# Side-chain changes in a nanobody designed against a Paenibacillaceae transcriptional regulator-like protein

The starting design was a 122-residue nanobody, modelled with its CDR3 and neighbouring framework lying against a transcriptional regulator-like protein from Paenibacillaceae. All structures and binding outcomes described here were computed by a predictive model, not measured.

Target sequence: MLGERIREIRKKNQMNQTEFSNRVGVSQGTLSELEQNKYNPSLETVLAIIKEFNVNAKWLLFGDMASEDDLKEMAGELNQVENNLVINFRKLSARDQREIVDIINLKNTQKSR

Starting nanobody: QVQLVESGGGSVQPGGSLRLSCVVSGYPFSSLLIGWFRQVPGKGLEWVSGIRPSSGTTYYADSVKGRFTISQDNAKNTVYLQMNSLKPEDTAMYYCAAKAFGPYSPTYENYWGKGTQVTVSS

Structure prediction before any mutation:
């Protein structure tokens, strides 16, 4: 929940509620209610948290939504890159195709790799 | 920089077992979603298994359920894939990969290891 992530940021920065609320421009009482998920913070408060603590906006707003679908998407994204490589390779002349293969082979045989 | 280093690949006869390891560095281990992927030459990348270190939740592709087990050692920032009852169809290059889900950059990005070869043949 969003309030738990706000609390996590506060604790990671070793602050009590008074210190944190002062940094982000709310009262301590407002912060306490936000951390308990009694209501959502204003956009101004969200932006202050992001700015003051360099927090990723997507993480703050949506949290950890890791799932099996992310694993499947990871495979799909890499397959798309390989597909695009093959498509563009097939558009090359035979001479350019041989050159690309030679470059790949060279890269694979370099000591640093 | 998130780095993933696989090991434990090799050759084994059908019905045999192997244990793959993936050592992760450069990002809080608990903030990652980590998976194993495999690729047969000339074919696309296939997702095999995954684990969420923060919760211990595990995931398996249907093709490996009951034969493969993913596990973790949080003290060593390491994920293992125990592969039992191996079949010739399991022959592939196996990659460890991770997606970051932390509050600070870099996050929501994917990171790949270089792979370890598994060969199952008689």
């Amino acid at each position: 929940m969003l309030g738990e992530r706000i609390r996590e940021i506060r604790k990671k920065n070793q602050m009590n509620q008074t210190e944190f609320s002062n940094r982000v421009g709310v009262s301590q009482g407002t912060l306490s209610e936000l951390e308990q998920n009694k209501y959502n913070p204003s956009l101004e408060t969200v932006l202050a948290i992001i700015k003051e603590f360099n927090v990723n906006a997507k993480w703050l707003l949506f949290g950890d939504m890791a799932s099996e679908d992310d694993l499947k998407e990871m495979a799909g994204e890499l397959n798309q890159v390989e597909n695009n490589l093959v498509i563009n390779f097939r558009k090359l002349s035979a001479r350019d195709q041989r050159e690309i293969v030679d470059i790949i082979n060279l890269k694979n045989t370099q000591k640093s790799r | 920089q998130v780095q993933l280093v696989e090991s434990g690949g090799g050759s084994v006869q059908p019905g045999g077992s192997l244990r793959l390891s993936c050592v992760v560095s450069g990002y809080p281990f608990s903030s990652l979603l980590i998976g194993w992927f495999r690729q047969v030459p000339g074919k696309g990348l296939e997702w095999v298994s995954g684990i969420r270190p923060s919760s211990g939740t595990t995931y398996y592709a249907d093709s490996v359920k009951g034969r493969f087990t993913i596990s973790q050692d949080n003290a060593k920032n390491t994920v293992y894939l125990q592969m039992n009852s191996l079949k010739p169809e399991d022959t592939a290059m196996y990659y460890c990969a991770a997606k970051a889900f932390g509050p600070y950059s870099p996050t929501y990005e994917n990171y790949w290891g270089k792979g370890t070869q598994v060969t199952v043949s008689s």

Numbering runs sequentially along each chain, without an antibody scheme. The binder's L33, F37, W47 and W112 lay against a helix carrying the target's L71 and M74, while its R52 and K99 formed salt bridges with the target's D64 and D70, respectively. In CDR3, F101, P103, Y104 and Y108 covered the target's N54–W59 stretch. Each trial was made on the running best and compared with it.

## 1. A98→L

With A98→L in CDR3, the nanobody was predicted to bind much more weakly. The alanine had only grazed the target's M74, and the leucine variant had no reliable pose. The extra bulk may have been hard to accommodate in the starting arrangement.

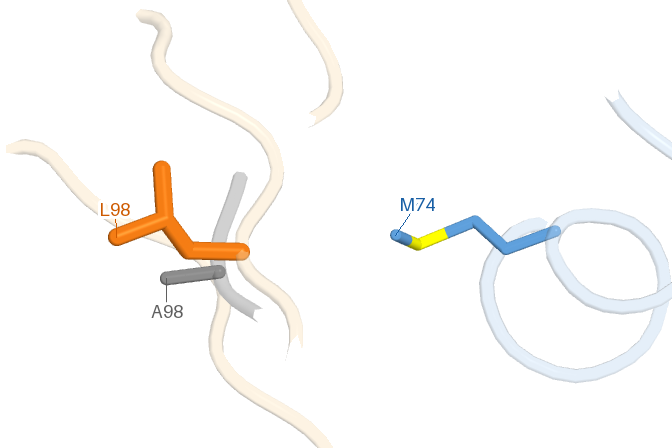
A98→L beside the target's M74, with the old side chain gray, the new one orange and target residues blue. Each close-up shows one of several predicted models, with close polar atoms joined by dashes; only those that persist from model to model count as bonds in the text.

## 2. Y59→N

The CDR2 change Y59→N was expected to reduce affinity. The tyrosine had rested against the target's S67, E68 and L71, and with asparagine the complex could not be placed with confidence. The starting pose probably relied on that broad aromatic contact.

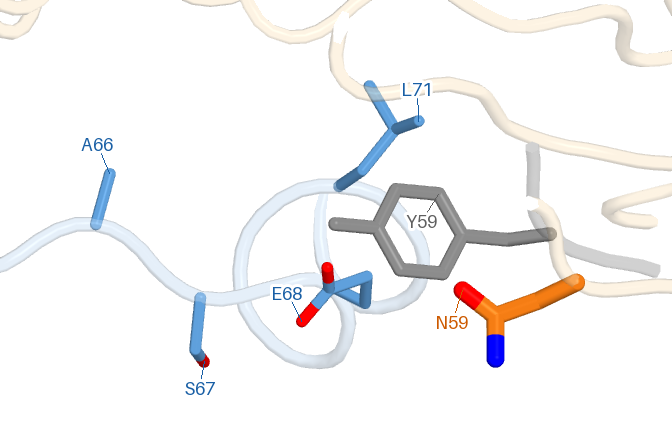
Y59→N with the target's A66, S67, E68 and L71.

## 3. F29→N and S31→D

Together, F29→N and S31→D in CDR1 were expected to make a stronger binder, and this became the running best. Position 29 had no steady contact before or after. D31, unlike the serine, reached the target, forming a salt bridge with K12, albeit near the like-charged E8. The binder's P103 also met K12, while its framework lost contact with the target's L78 and N79. The new charge pair may have helped, but neither change was tested alone here.

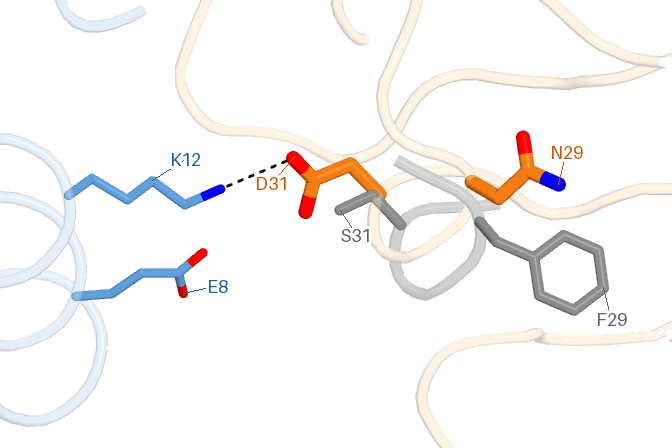
F29→N and S31→D with the target's E8 and K12.

## 4. L33→K

A much weaker binder was expected from L33→K in CDR1. The leucine had nestled against the target's A66 and L71, whereas lysine left no dependable pose. Burying a charge against these nonpolar side chains was probably costly.

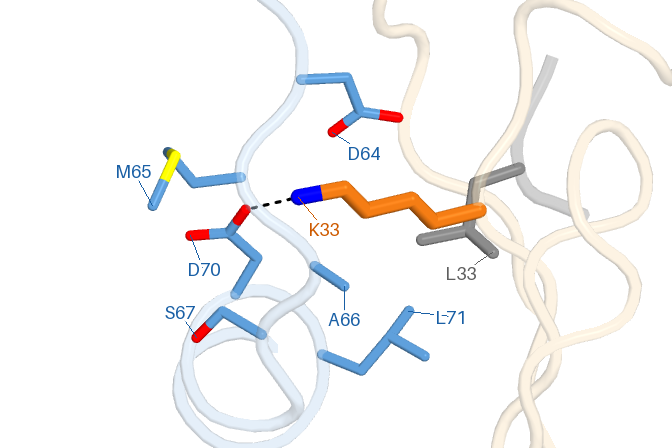
L33→K with the target's D64–S67, D70 and L71.

## 5. G102→D and P106→E

The variant carrying G102→D and P106→E in CDR3 was predicted to bind more tightly and became the running best. G102 had brushed the target's W59, and D102 made no steady contact. E106 lay against the target's N56 and hydrogen-bonded to it, where proline had made no lasting contact. The pose shifted: the binder's S30 gained a hydrogen bond to the target's E8, D31 lost its salt bridge, and Y59 left the target's L71. The new hydrogen bonds were plausible contributors, though credit could not be divided between the changes.

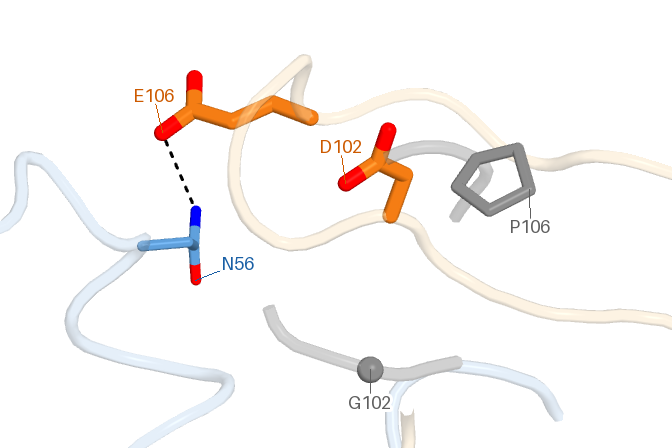
G102→D and P106→E near the target's N56, with the old binder laid onto the new pose.

## 6. Y104→R and E106→G

Combining Y104→R and E106→G in CDR3 was expected to reduce affinity sharply. Y104 had lain against the target's K12 and V55, but arginine only skimmed N13 and N54. Glycine, lacking a side chain, gave up the hydrogen bond to the target's N56. Losing either the ring's packing or that polar contact could have loosened the loop.

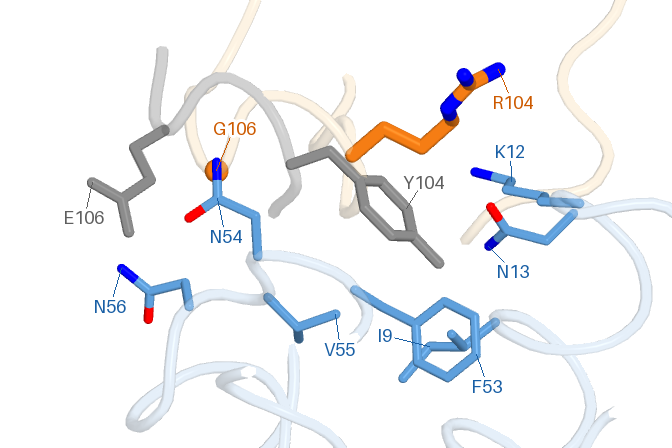
Y104→R and E106→G with the target's I9, K12, N13 and F53–N56.

## 7. D31→K and L33→F

With D31→K and L33→F in CDR1, the design was predicted to bind more weakly. D31 had sat against the target's G63 and D64, hydrogen-bonding to the D64 backbone. Lysine instead formed a salt bridge with the target's E8, which lost its hydrogen bond to the binder's S30. F33 kept the leucine's contacts with the target's A66, S67 and L71 and added E68. The new contacts apparently did not repay the lost hydrogen bonds, although either change could have been responsible.

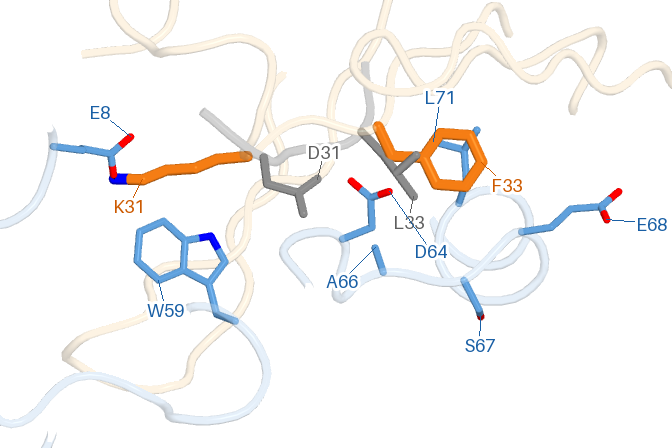
D31→K and L33→F with the target's E8, W59, D64, A66–E68 and L71.

## 8. F101→R and Y108→S

The CDR3 pair F101→R and Y108→S was expected to give a far weaker binder. F101 had fitted against the target's N56, W59 and M65, while Y108 had covered M65 and A66 and hydrogen-bonded to the M65 backbone. Arginine scarcely reached N56, serine held no steady contact, and the pose moved. Neither a charged chain nor a small polar one seemed able to supply the rings' nonpolar surface.

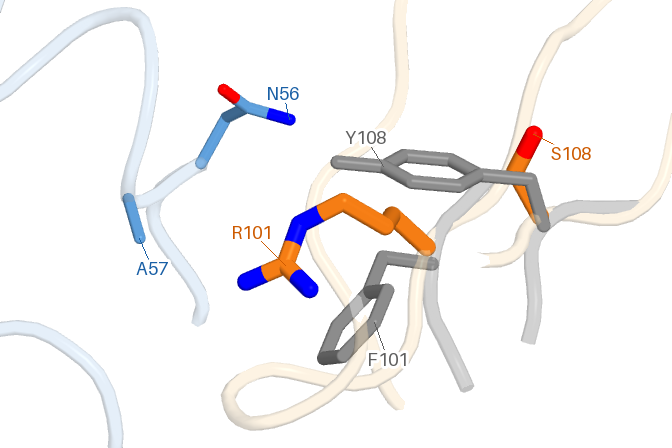
F101→R and Y108→S with the target's N56 and A57, the old binder laid onto the new pose.

## 9. P28→A and P103→L

Introducing P28→A in CDR1 and P103→L in CDR3 gave a design predicted to bind far more weakly. Alanine lost the faint contact of P28 with the target's E8. P103 had met the target's V55 and W59 and formed a backbone-to-backbone hydrogen bond with N56. Leucine kept W59 and reached I9 and K12, but that bond disappeared, as did the one from the binder's E106. Proline's rigidity may have held CDR3 in register, though P28→A could also have contributed.

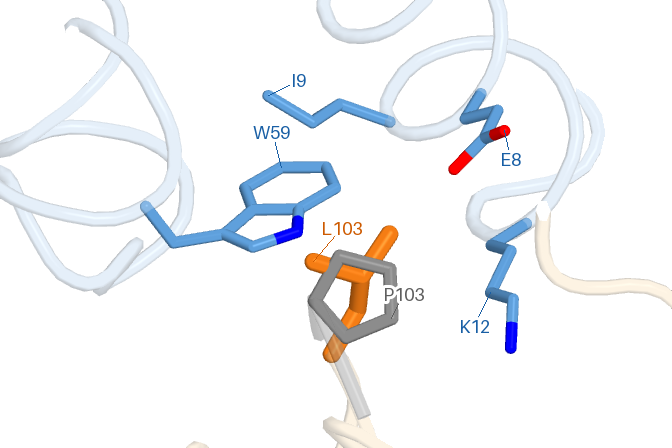
P103→L with the target's E8, I9, K12 and W59, the old binder laid onto the new pose.

## 10. G35→R

G35→R in CDR1 was expected to reduce affinity greatly. The glycine had been only just in contact with the target's L71, and no trustworthy pose emerged with arginine. There was probably little room for a large side chain here.

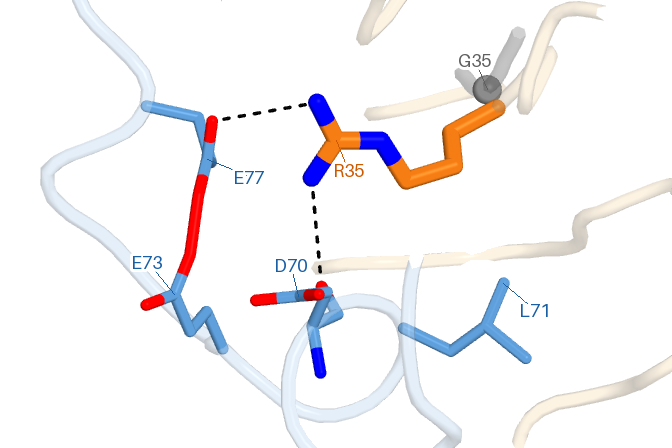
G35→R with the target's D70, L71, E73 and E77.

## 11. N29→F

Restoring phenylalanine in CDR1 through N29→F was expected to give a weaker binder. The asparagine had lightly touched the target's E8 and W59, whereas the ring found no steady partner. The binder's Y27 and P28 gained contacts with the target's W59 and E4, respectively, but S30 lost its hydrogen bond to E8. Position 29 therefore seemed to act by arranging the surrounding loop.

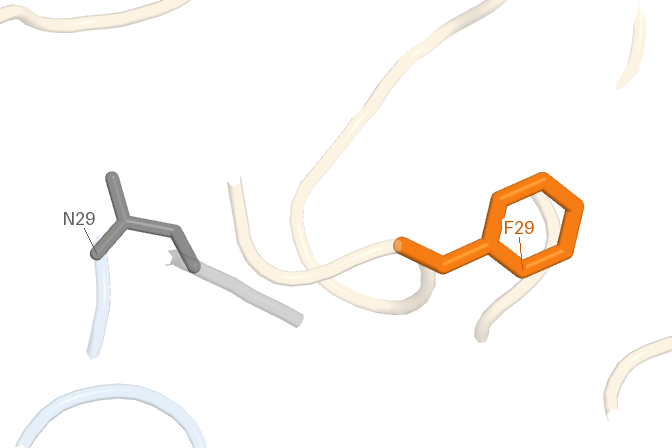
N29→F, with the old binder laid onto the new pose and no target residue close enough to draw.

## 12. Y104→D

On its own, the CDR3 change Y104→D was predicted to make the nanobody bind much more weakly. Aspartate formed a salt bridge with the target's K12 but gave up the tyrosine's packing against K12 and V55. The neighbouring P103 lost its contact with the target's V55 and its backbone bond to N56. Since arginine had also accompanied a loss, the ring appeared more useful here than either charge.

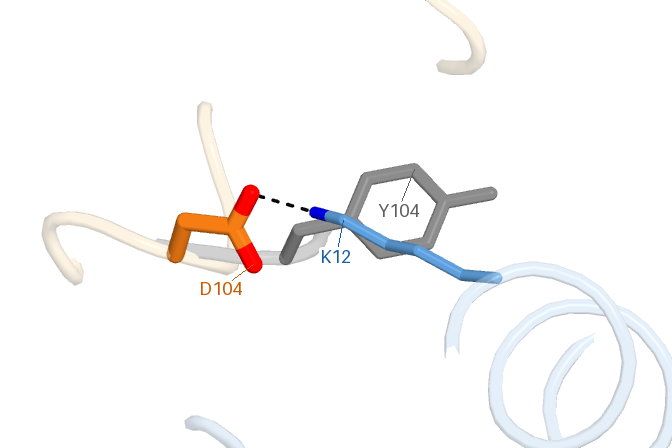
Y104→D beside the target's K12, with the old binder laid onto the new pose.

## 13. F101→L and P103→S

A far weaker binder was expected when F101→L was paired with P103→S in CDR3. Both original residues had engaged the target's N56 and W59. In a shifted pose, leucine merely brushed the target's N54 and V55, and serine only N54. The binder's K99 also lost its salt bridge to the target's E77. A smaller hydrophobic residue and a more flexible backbone together apparently failed to keep the loop seated.

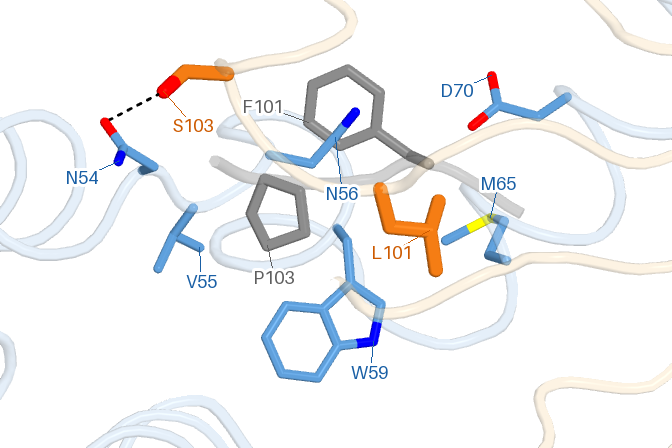
F101→L and P103→S with the target's N54–N56, W59, M65 and D70.

## 14. Y59→N

Made on the current design, Y59→N in CDR2 was expected to enhance affinity, and it was carried forward. The tyrosine by now touched only the target's E68, and asparagine made glancing contact with E68 and K72. The binder's S54 gained a hydrogen bond to the target's D64, and its K99 met L71. The contrast with trial 2 suggested that the ring had become dispensable once the pose moved it away from the target's S67 and L71.

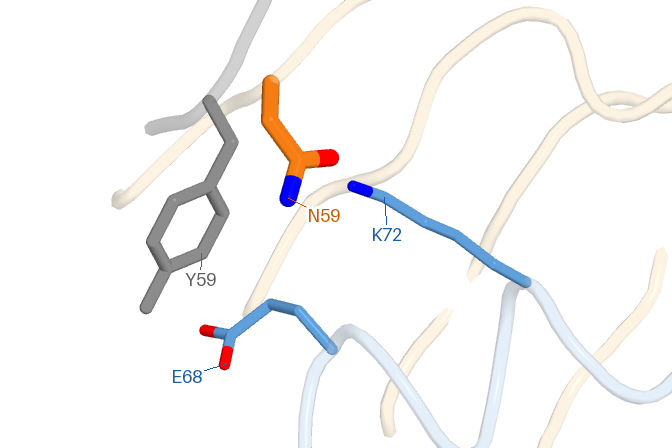
Y59→N with the target's E68 and K72.

## 15. S30→E and P103→I

The design with S30→E in CDR1 and P103→I in CDR3 was predicted to bind much more weakly. S30 had hydrogen-bonded to the target's E8 through both side chain and backbone. Glutamate, perhaps repelled by E8, only skirted W59, and the adjacent D31 lost its bond to the target's D64 backbone. Isoleucine retained the proline's contact with the target's W59 but not its backbone bond to N56. Both loops thus lost anchors, and their shares could not be separated.

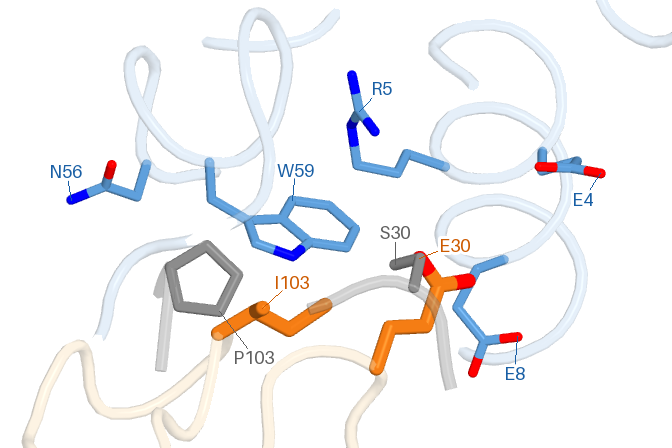
S30→E and P103→I with the target's E4, R5, E8, N56 and W59.

## 16. L33→R and G35→L

L33→R and G35→L, both in CDR1, were expected to reduce affinity severely. L33 had pressed against the target's A66, S67 and L71, with G35 at the edge of L71, and the variant could not be docked convincingly. Read with trials 4 and 10, this suggested that charge at 33, bulk at 35, or both suited this surface poorly.

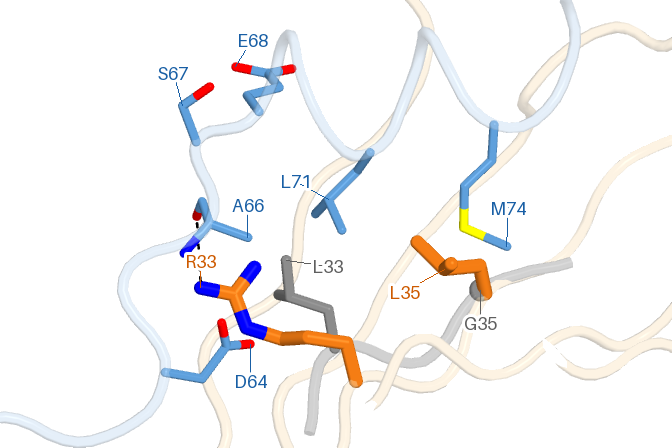
L33→R and G35→L with the target's D64, A66–E68, L71 and M74.

## 17. A98→L

In this background, A98→L in CDR3 was expected to make a stronger binder, and it became the running best. Leucine, like alanine, hardly touched the target's M74. The neighbouring A97 gained contact with M74, while the binder's S54 and K99 lost contact with the target's D64 and A66, respectively. These contacts did not clearly explain the reversal from trial 1, but the intervening changes may have let the loop accommodate leucine.

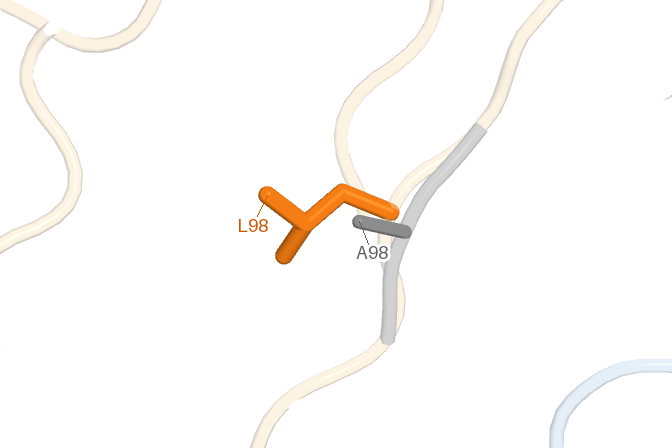
A98→L, with no target residue close enough to draw.

## 18. S30→Y

With S30→Y in CDR1, the nanobody was predicted to bind more weakly. Tyrosine made no steady contact, forfeiting the serine's hydrogen bonds to the target's E8, and the binder's N29 left the target's W59. As with glutamate, a larger side chain seemed unable to reproduce the serine's close fit.

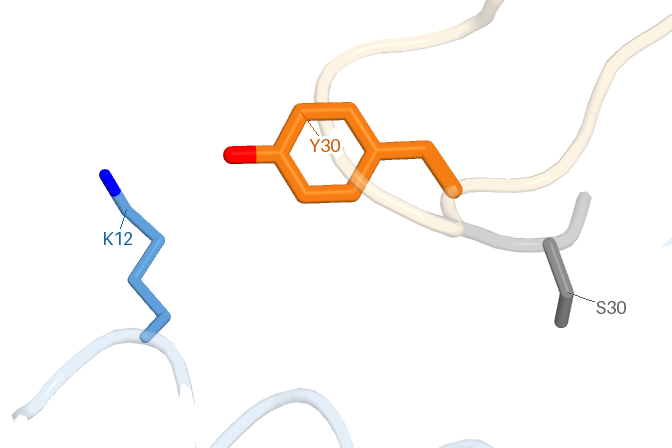
S30→Y near the target's K12, with the old binder laid onto the new pose.

## 19. N29→F and D31→S

Returning CDR1 to its starting sequence with N29→F and D31→S was expected to give a much weaker binder. N29 had rested against the target's E8 and W59, and phenylalanine again found no partner. D31 had met the target's W59 and G63 and hydrogen-bonded to the backbone of D64 and M65, whereas serine bonded to R5. The binder's S30 also let go of E8. The loss exceeded that in trial 11, hinting that D31 mattered too, although the backgrounds differed.

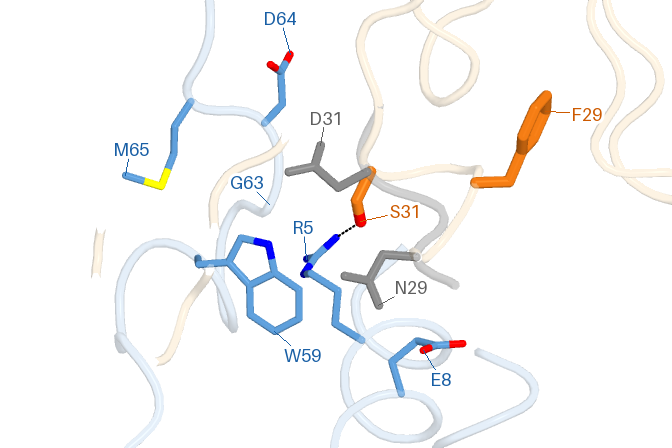
N29→F and D31→S with the target's R5, E8, W59 and G63–M65.

## The final design and what the target favors

The best design overall came from trial 17 and carried F29→N, S31→D, Y59→N, A98→L, G102→D and P106→E. It was predicted to bind far more tightly than the starting nanobody, with a confidently modelled interface.

Final nanobody: QVQLVESGGGSVQPGGSLRLSCVVSGYPNSDLLIGWFRQVPGKGLEWVSGIRPSSGTTNYADSVKGRFTISQDNAKNTVYLQMNSLKPEDTAMYYCALKAFDPYSETYENYWGKGTQVTVSS

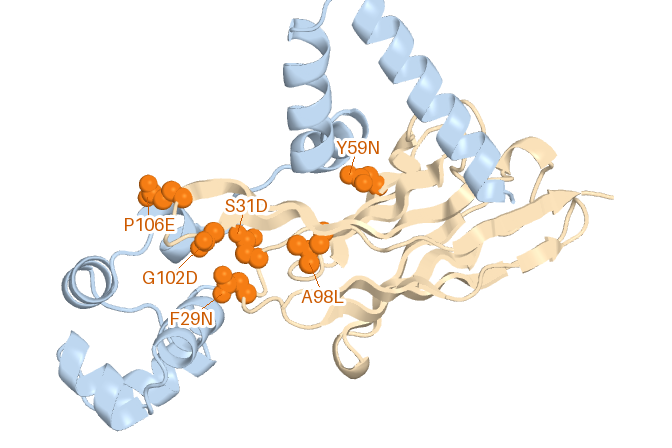
The whole final complex, with the target pale blue, the binder pale orange and side chains differing from the start as orange spheres.

The predictions favored a nonpolar residue at binder position 33, against the target's A66 and L71, with glycine left at 35. The binder's F37 and W112 covered the target's M74, and its R52 and K99 paired with the acidic D64, E68 and E77, although these four binder positions were never varied.

Around the target's K12, V55, N56, W59 and M65, the predictions favored aromatic rings at binder positions 101, 104 and 108, proline at 103 and a hydrogen-bonding glutamate at 106. Of these, only position 104 was changed in isolation. In CDR1 they favored the small polar run N29, S30 and D31, which engaged the target's E8, W59 and the backbone around D64. Asparagine at 59 and leucine at 98 helped only after other changes were in place.

The changes to avoid, as predicted, were positive charge at 33, bulk at 29, 30 or 35, replacement of P103, and trading the CDR3 rings for other side chains, even where this gained a salt bridge.